# Side-chain swaps in a nanobody against a glucose-subfamily PTS IIA component

An aspartate in a loop of the target stood out at this site, meeting both arginine and proline side chains from CDR3 of the starting nanobody (VHH). Other acidic and polar loop residues lay nearby, along with a patch of valine and phenylalanine on the strands. The target was the IIA component of a glucose-subfamily phosphotransferase system (PTS) from Bacillota. All structures and outcomes here were computed, and none was measured.

Target sequence: MIKIFKSLKNNQKNTNNVYAVVNGVSFNLEYVDDNVFSKKVMGEGVAIVPTSSEVCAPCAGVLTTLFPTGHAFGITRDDGVEILVHIGLDTVNLKGKGFTILKKKNQKVGAGEKIIKLDLNYLRNENIDYTIMIVFLDTKGKTLKLEKYGKVTAGKSIITVM

Starting nanobody: QVQLQESGGGLVQPGGSLRLSCAASGGLSGINAMSWVRQAPGEGREWVSSIYPPVDLTFYADSVKGRFTIARDNVKNTLYLLMDSLKSDDTAVYYCAKRARDSGGEPYHHWGQGTQVTVSS

Here is the predicted structure of the unmutated complex.
């Protein structure tokens, strides 16, 4: 009874929060240099210019999509919300160079679990735009609250509440 | 189409300073990363510094961190590289670079002509 309420409150709070996937500086998705993201063709989202190399899960869920190139992954929450994390612009063309996959498709993960490791020196030397886009592909009718943009810490800073 | 023109290179003694400029026709507005890249004689191109203008976030290669500063002036549409404490190893042609897209949406790098920096010992 009381334990159930405390457990439900804690689980709901953790489930509702969507966290930054990397240390960096977040900004409005509309400023991404790719119309598919900036015009929100795939949905609302947040962009982050990373300052760290480990890309983590933004929330608890199942890795329902994990590209073999490591440039993008998708997480489906227990409530059915679908979130895409896309690393960089045109990075599928790197054919996996600069990305190390740390998890398996269909694996359960928690918020802050490391999914992809970036070789930032490689990406910088190739003059790649490695801005990361977090896109809400299916909100299941839930209301999105985008948090204030700015400096974020992987797995700790909340970017969206839903 | 953006056109990039570097200037401000020259001959300088070790420990000296230079300011490189990159004039960008078509402006610096938007979120496009801009970079300084250098190429020493007989070497490949080496990334030096980048700026992401809308978030005012700057990045530096370890070899130049603490000595070089990247900056921009959106009114003049100019990217700068302020170089202090120059070493002979900094001798190179310096290019500014911007990511651009062709009419089909395919990305490519747009480069300036370069400006020579020579640090004599």
């Amino acid at each position: 009874m009381i334990k159930i309420f405390k457990s439900l409150k804690n689980n709901q709070k953790n489930t509702n929060n969507v966290y930054a996937v990397v240390n960096g500086v977040s900004f409005n998705l509309e400023y991404v240099d790719d119309n598919v993201f900036s015009k929100k063709v795939m949905g609302e989202g947040v962009a982050i210019v990373p300052t760290s190399s480990e890309v983590c899960a933004p929330c608890a869920g199942v890795l329902t999509t994990l590209f073999p190139t490591g440039h993008a992954f998708g997480i489906t929450r227990d409530d059915g919300v679908e979130i895409l994390v896309h690393i960089g612009l045109d990075t599928v063309n790197l054919k996996g160079k600069g990305f190390t996959i740390l998890k398996k498709k269909n694996q359960k993960v928690g918020a802050g679990e490391k999914i992809i490791k970036l070789d930032l020196n490689y990406l910088r030397n190739e003059n790649i735009d490695y801005t990361i886009m977090i896109v809400f592909l299916d909100t299941k009718g839930k209301t999105l609250k985008l948090e204030k943009y700015g400096k974020v810490t992987a797995g700790k800073s909340i970017i969206t509440v839903m | 189409q953006v056109q990039l023109q570097e200037s401000g290179g020259g001959l300088v003694q070790p420990g000296g300073s230079l300011r490189l400029s990159c004039a960008a026709s078509g402006g610096l507005s938007g979120i496009n990363a801009m970079s300084w890249v250098r190429q020493a004689p007989g070497e490949g191109r080496e990334w030096v510094s980048s700026i992401y203008p809308p978030v005012d976030l700057t990045f530096y290669a370890d070899s130049v961190k603490g000595r070089f500063t990247i900056a921009r002036d959106n009114v003049k549409n100019t990217l700068y590289l302020l170089m202090d404490s120059l070493k002979s190893d900094d001798t190179a042609v310096y290019y500014c670079a911007k990511r651009a897209r062709d009419s089909g949406g395919e990305p490519y790098h747009h480069w300036g002509q370069g400006t020579q920096v020579t640090v004599s010992s």

Numbering runs sequentially along each chain and follows no antibody scheme. Each variant was made from, and compared with, the best design up to that point, called the parent sequence.

## 1. P107→G

Glycine replaced P107, a CDR3 residue that rested against target D90. Predicted binding was reduced, and the swap was dropped. The variant could not be placed reliably on the target. The proline ring may have supplied both contact surface and loop stiffness, which glycine lacks.

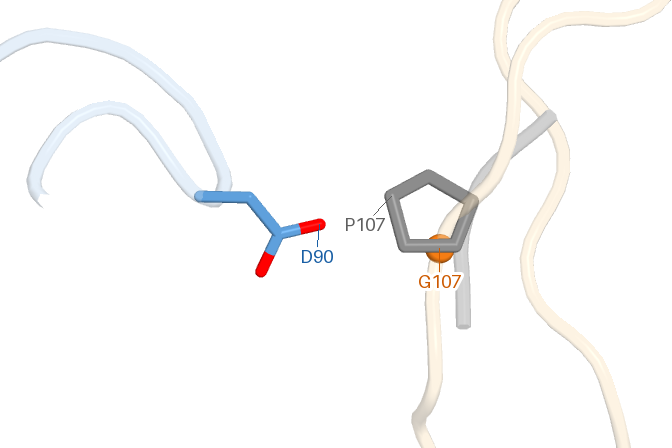
P107→G beside target D90, with the old side chain in gray, the new one in orange and target residues in blue. Dashes in these pictures mark polar contacts in a single prediction; the description keeps to bonds found in a majority of the models.

## 2. Y52→A

In CDR2, Y52 lay against target V49 and was shortened to alanine. This variant scored below the parent sequence. No dependable binding arrangement emerged, but a methyl group probably could not cover the nonpolar surface that the aromatic ring had reached.

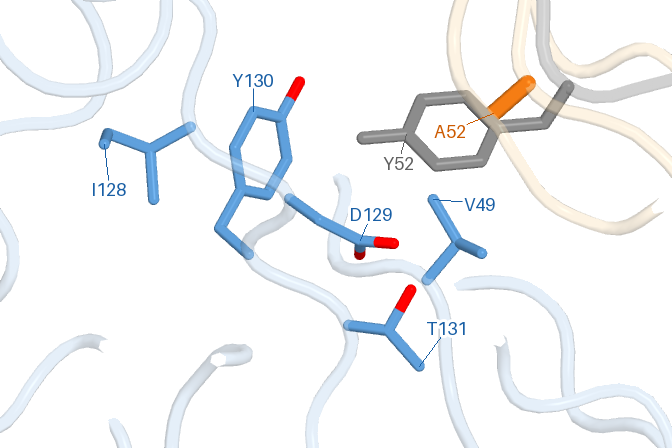
Y52→A with target V49, I128, D129, Y130 and T131.

## 3. P53→L

The neighbouring P53, which had no persistent target contact, became leucine. Computed binding went up sharply, and the variant became the parent sequence.

L53 made no lasting contact either, but the interface changed around it. Binder N32 gained hydrogen bonds to target D129 and T131, and binder Y52 bonded to the backbone of target I128. Packing was lost between binder I31 and target Y31, and between binder L57 and target V25. Removing proline's backbone constraint may have let CDR2 and its neighbours settle against the target loop.

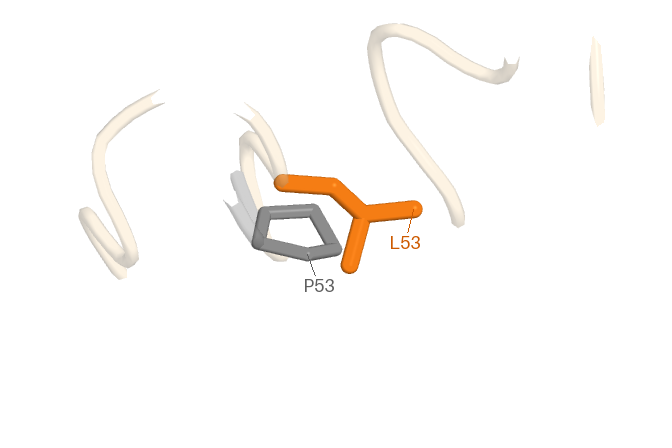
P53→L, with no target residue near enough to draw.

## 4. R101→D

R101 of CDR3, salt-bridged to target D34 and D90, was swapped for aspartate. The result was a far poorer predicted binder, with no well-defined position on the target. The swap presumably removed arginine's long-reaching salt bridges and brought a negative charge toward an already acidic patch.

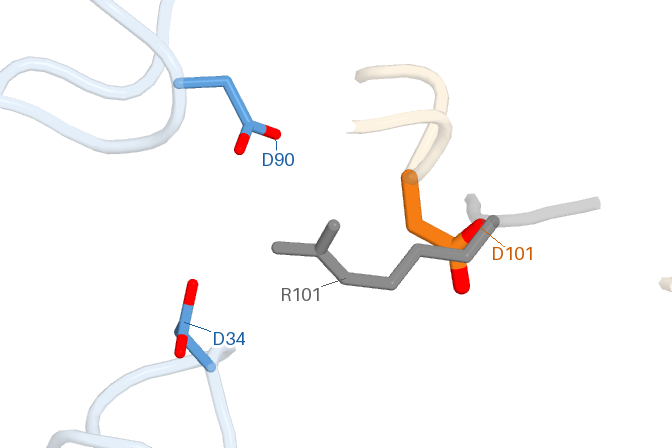
R101→D with target D34 and D90.

## 5. I31→V, A33→T and R101→K

In CDR1, I31 grazed target D33 and became valine, while A33 grazed target D129 and became threonine. Lysine also replaced R101, the partner of target D34 and D90. Predicted binding was greatly reduced, and the complex was left uncertain. Lysine keeps the charge but lacks arginine's broad hydrogen-bonding group. That may have mattered, although the loss could not be assigned to any single swap.

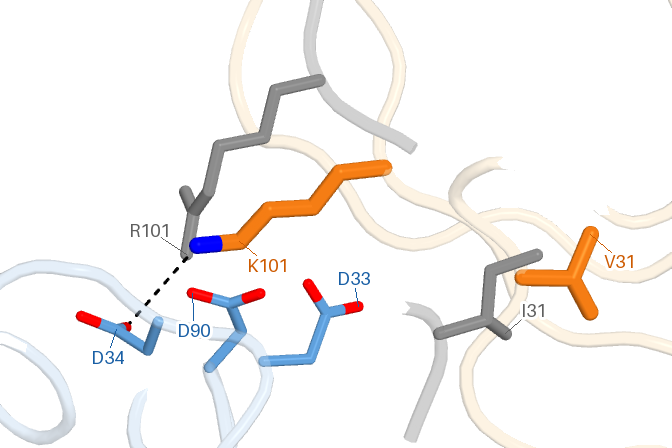
R101→K and I31→V with target D33, D34 and D90.

## 6. L57→H

Histidine took the place of CDR2 residue L57, which sat against target V49 and T51. The variant was predicted to bind much worse and had no reliable placement. A flat, polar ring was probably a poor substitute for leucine on this largely nonpolar surface.

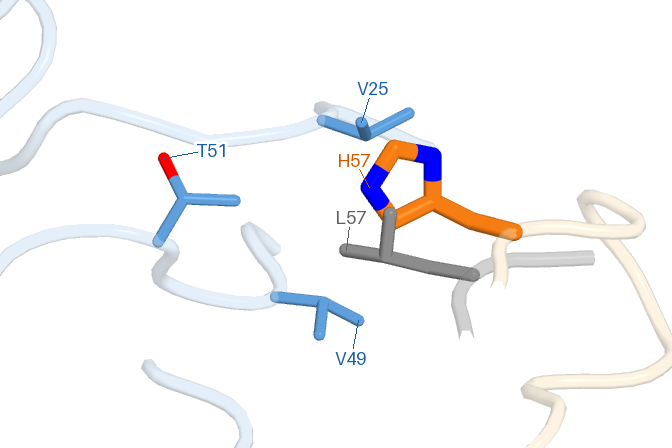
L57→H with target V25, V49 and T51.

## 7. A97→T, R99→E and R101→I

These swaps all fell in CDR3. A97, which brushed target N127, became threonine. Glutamate replaced R99, which had a salt bridge to target D90, a hydrogen bond to the backbone of target D33 and contact with target L89. Isoleucine replaced R101, which paired with target D34 and D90.

Computed binding went down steeply, and no trustworthy complex emerged. Trading the arginines for acidic and nonpolar side chains likely spoiled the charge match, though the individual effects were not separated.

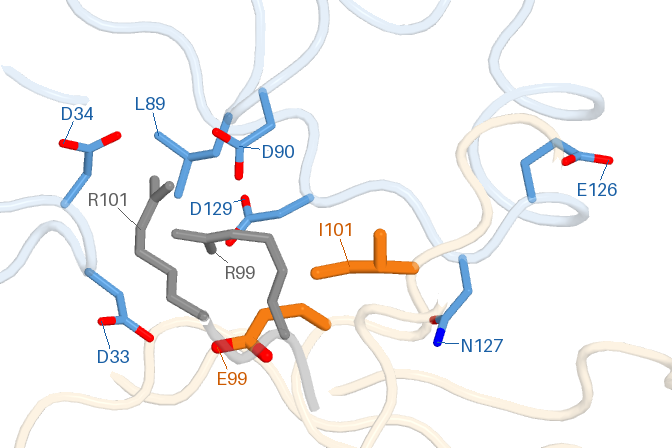
R99→E and R101→I, overlaid on the parent sequence's pose, with target residues including D33, D34, L89 and D90.

## 8. V55→W

V55 of CDR2, nestled against target V25, F27 and V49, was enlarged to tryptophan. The variant scored far below the parent sequence. Its contacts could not be established, but the indole was plausibly too bulky for a spot that valine fitted.

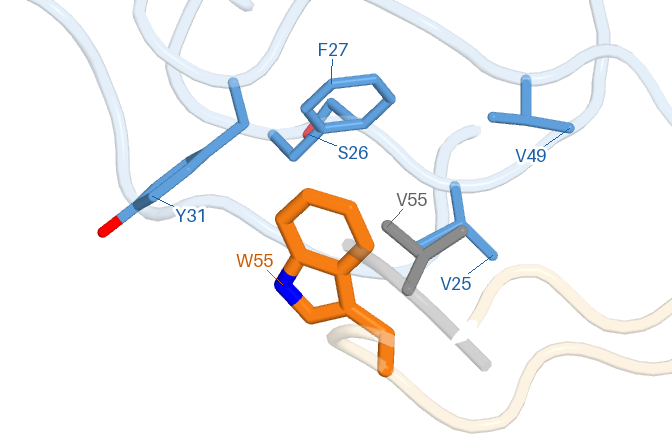
V55→W with target V25, S26, F27, Y31 and V49.

## 9. R101→N

Neutral asparagine replaced R101, the arginine bridging target D34 and D90. Predicted binding was strongly reduced. N101 only skimmed target D33 and D34, and binder H109 lost its hydrogen bond to the backbone of target N127. Since no negative charge was added, the result suggested that arginine's salt bridges were valuable in themselves.

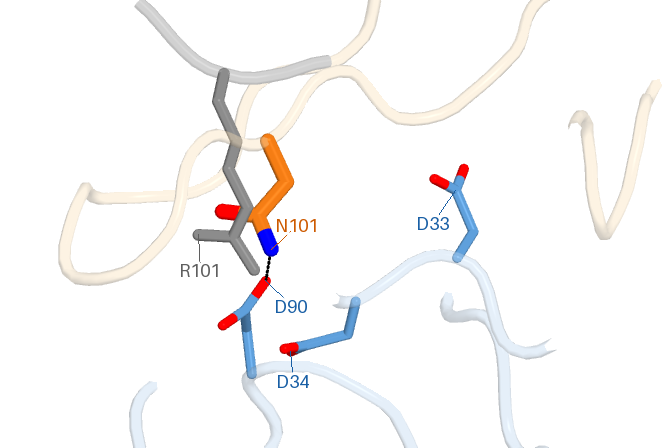
R101→N with target D33, D34 and D90.

## 10. N32→K

N32 of CDR1 touched target D33 and D129 and hydrogen-bonded to target D129 and T131. With lysine in its place, the nanobody was a poorer predicted binder.

K32 kept only the contact with target D33, and the nanobody shifted. New contacts included a salt bridge from binder R45 to target E126 and packing of binder V55 against target Y31, while binder Y52 lost its hold on target I128 and D129. Despite its complementary charge, lysine was probably too long to reproduce asparagine's close hydrogen bonds.

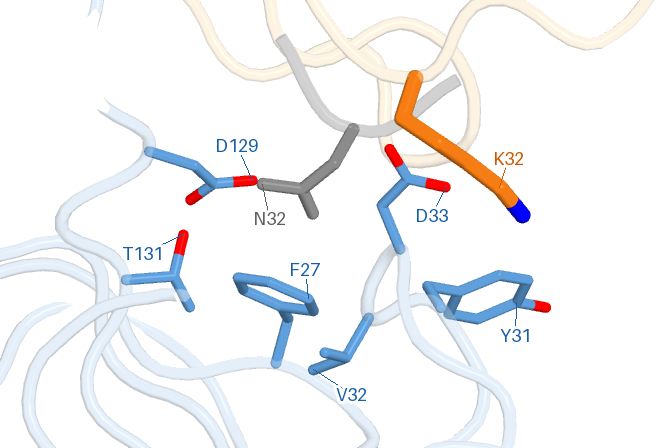
N32→K with target residues including D33, D129 and T131.

## 11. A97→D

At the base of CDR3, A97 lightly touched target N127 and was swapped for aspartate. Computed binding went down markedly. D97 did form a hydrogen bond to target N127, but binder H109 lost its bond to that residue's backbone, and binder R99 lost contact with target L89 and the backbone of target D33. The new carboxylate may have disturbed CDR3 at a cost greater than its bond repaid.

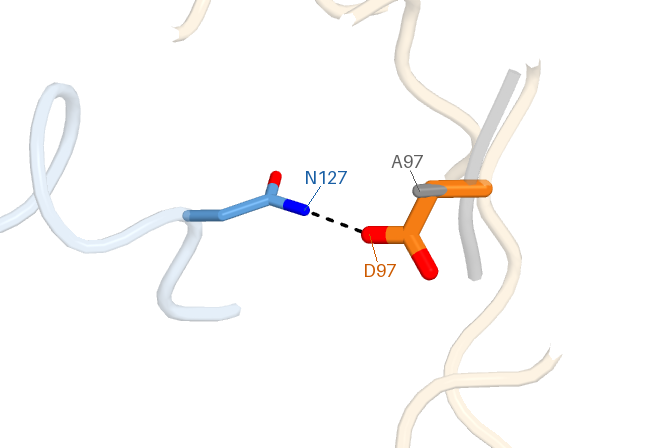
A97→D beside target N127.

## 12. N32→S, A33→K and S103→P

Serine replaced N32, which hydrogen-bonded to target D129 and T131, and lysine replaced A33, which just reached target D129. In CDR3, S103 had no consistent target contact and became proline. Predicted binding was improved, and all three swaps were carried forward.

S32 kept a hydrogen bond to target D129. K33 bonded to target N127 and to the backbone of target N127 and I128, and lay against target I128 and D129. Binder W47 gained contact with target N127, while binder F59 lost contact with target Y130. Lysine's ammonium group suits backbone carbonyls and offered a plausible explanation, but this variant alone could not apportion the gain.

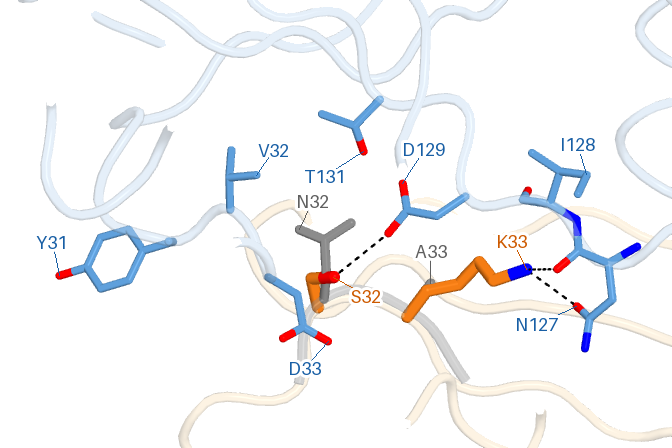
N32→S and A33→K with target residues including N127, I128, D129 and T131.

## 13. K33→E

K33, hydrogen-bonded to target N127 and I128, was changed to glutamate. The variant was predicted to bind far worse, and its orientation was unresolved. A carboxylate cannot donate hydrogen bonds to carbonyls, and target D129 may also have repelled it.

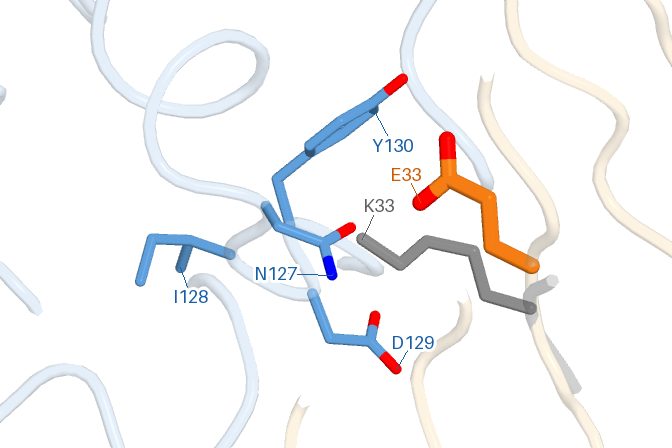
K33→E with target N127, I128, D129 and Y130.

## 14. S50→R

Arginine replaced S50, a CDR2 residue in marginal contact with target N127. This variant scored far below the parent sequence and gave no convincing complex. There was probably too little room for so large a side chain.

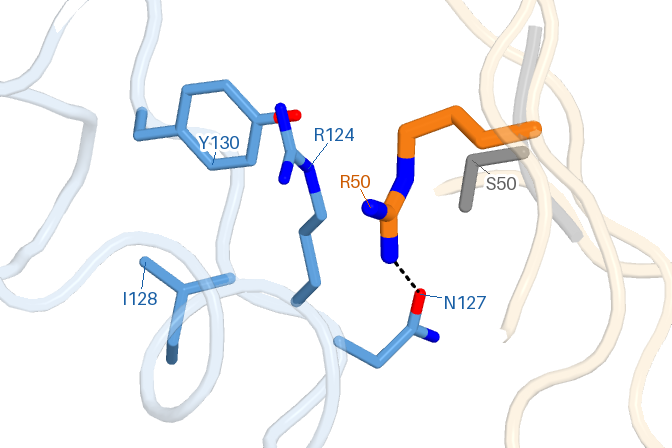
S50→R with target R124, N127, I128 and Y130.

## 15. G104→F

G104 of CDR3, which made no sustained target contact, became phenylalanine. Computed binding went up, and the swap joined the parent sequence. F104 had no steady partner on the target either, and binder H109 lost its hydrogen bond to the backbone of target N127. The contacts did not explain the gain.

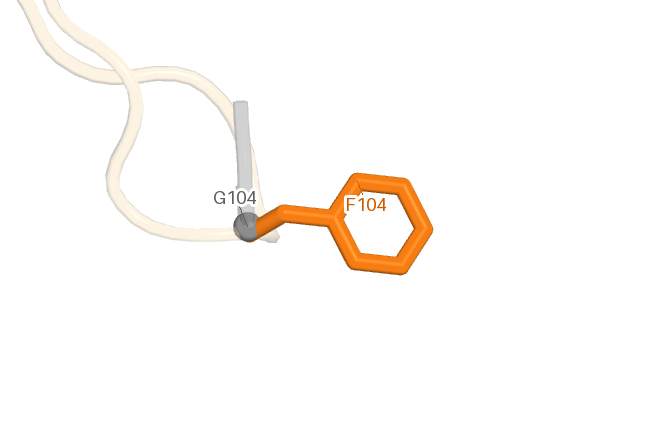
G104→F, with no target residue within drawing distance.

## 16. K33→A

K33, which bonded to target N127 and I128 and leaned on target D129, was returned to alanine. Predicted binding was greatly reduced, so lysine stayed. A33 scarcely reached target D129, and binder W47 lost contact with target N127. This isolated swap supported the inference that lysine's hydrogen bonds helped anchor the nanobody.

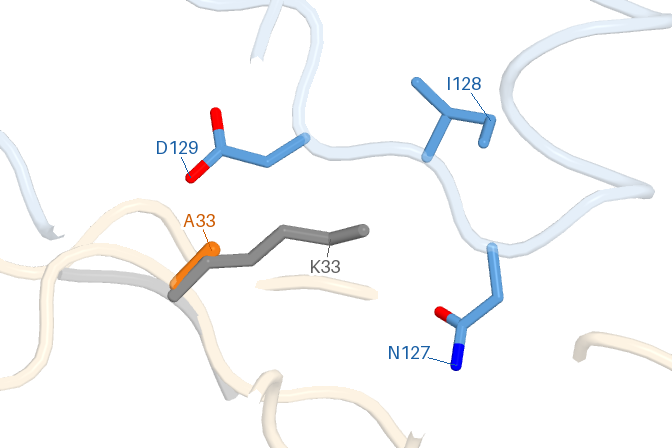
K33→A with target N127, I128 and D129.

## The final design and what the target favors

The best design was variant 15, which carried N32→S, A33→K, P53→L, S103→P and G104→F. It was a far better predicted binder than the starting nanobody, and its interface was modelled with confidence.

Final nanobody: QVQLQESGGGLVQPGGSLRLSCAASGGLSGISKMSWVRQAPGEGREWVSSIYLPVDLTFYADSVKGRFTIARDNVKNTLYLLMDSLKSDDTAVYYCAKRARDPFGEPYHHWGQGTQVTVSS

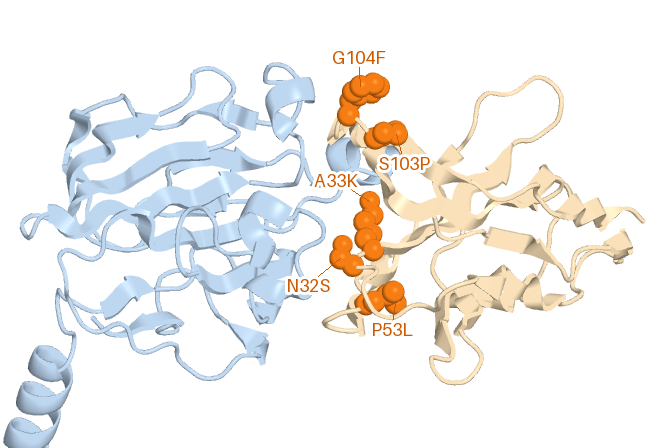
The final complex, with the target in pale blue, the binder in pale orange and side chains that differ from the start as orange spheres.

The predictions favored arginines at binder positions 99 and 101 facing target D33, D34 and D90, with the clearest evidence for R101, and proline at 107. Along the target loop from N127 to Y130, they favored lysine at binder position 33 and tyrosine at 52, both hydrogen-bonding to the backbone, and a short polar side chain at 32. Against the target's nonpolar V25, F27 and V49, they favored moderately sized aliphatic residues, binder V55 and L57. Binder L53 and F104 helped without steady target contact.

The predictions argued against acidic side chains at binder positions 33, 97 and 101, large ones at 32, 50 and 55, and histidine at 57. Even on this acidic surface, positive charge appeared useful only where the side chain fitted and reached its partners.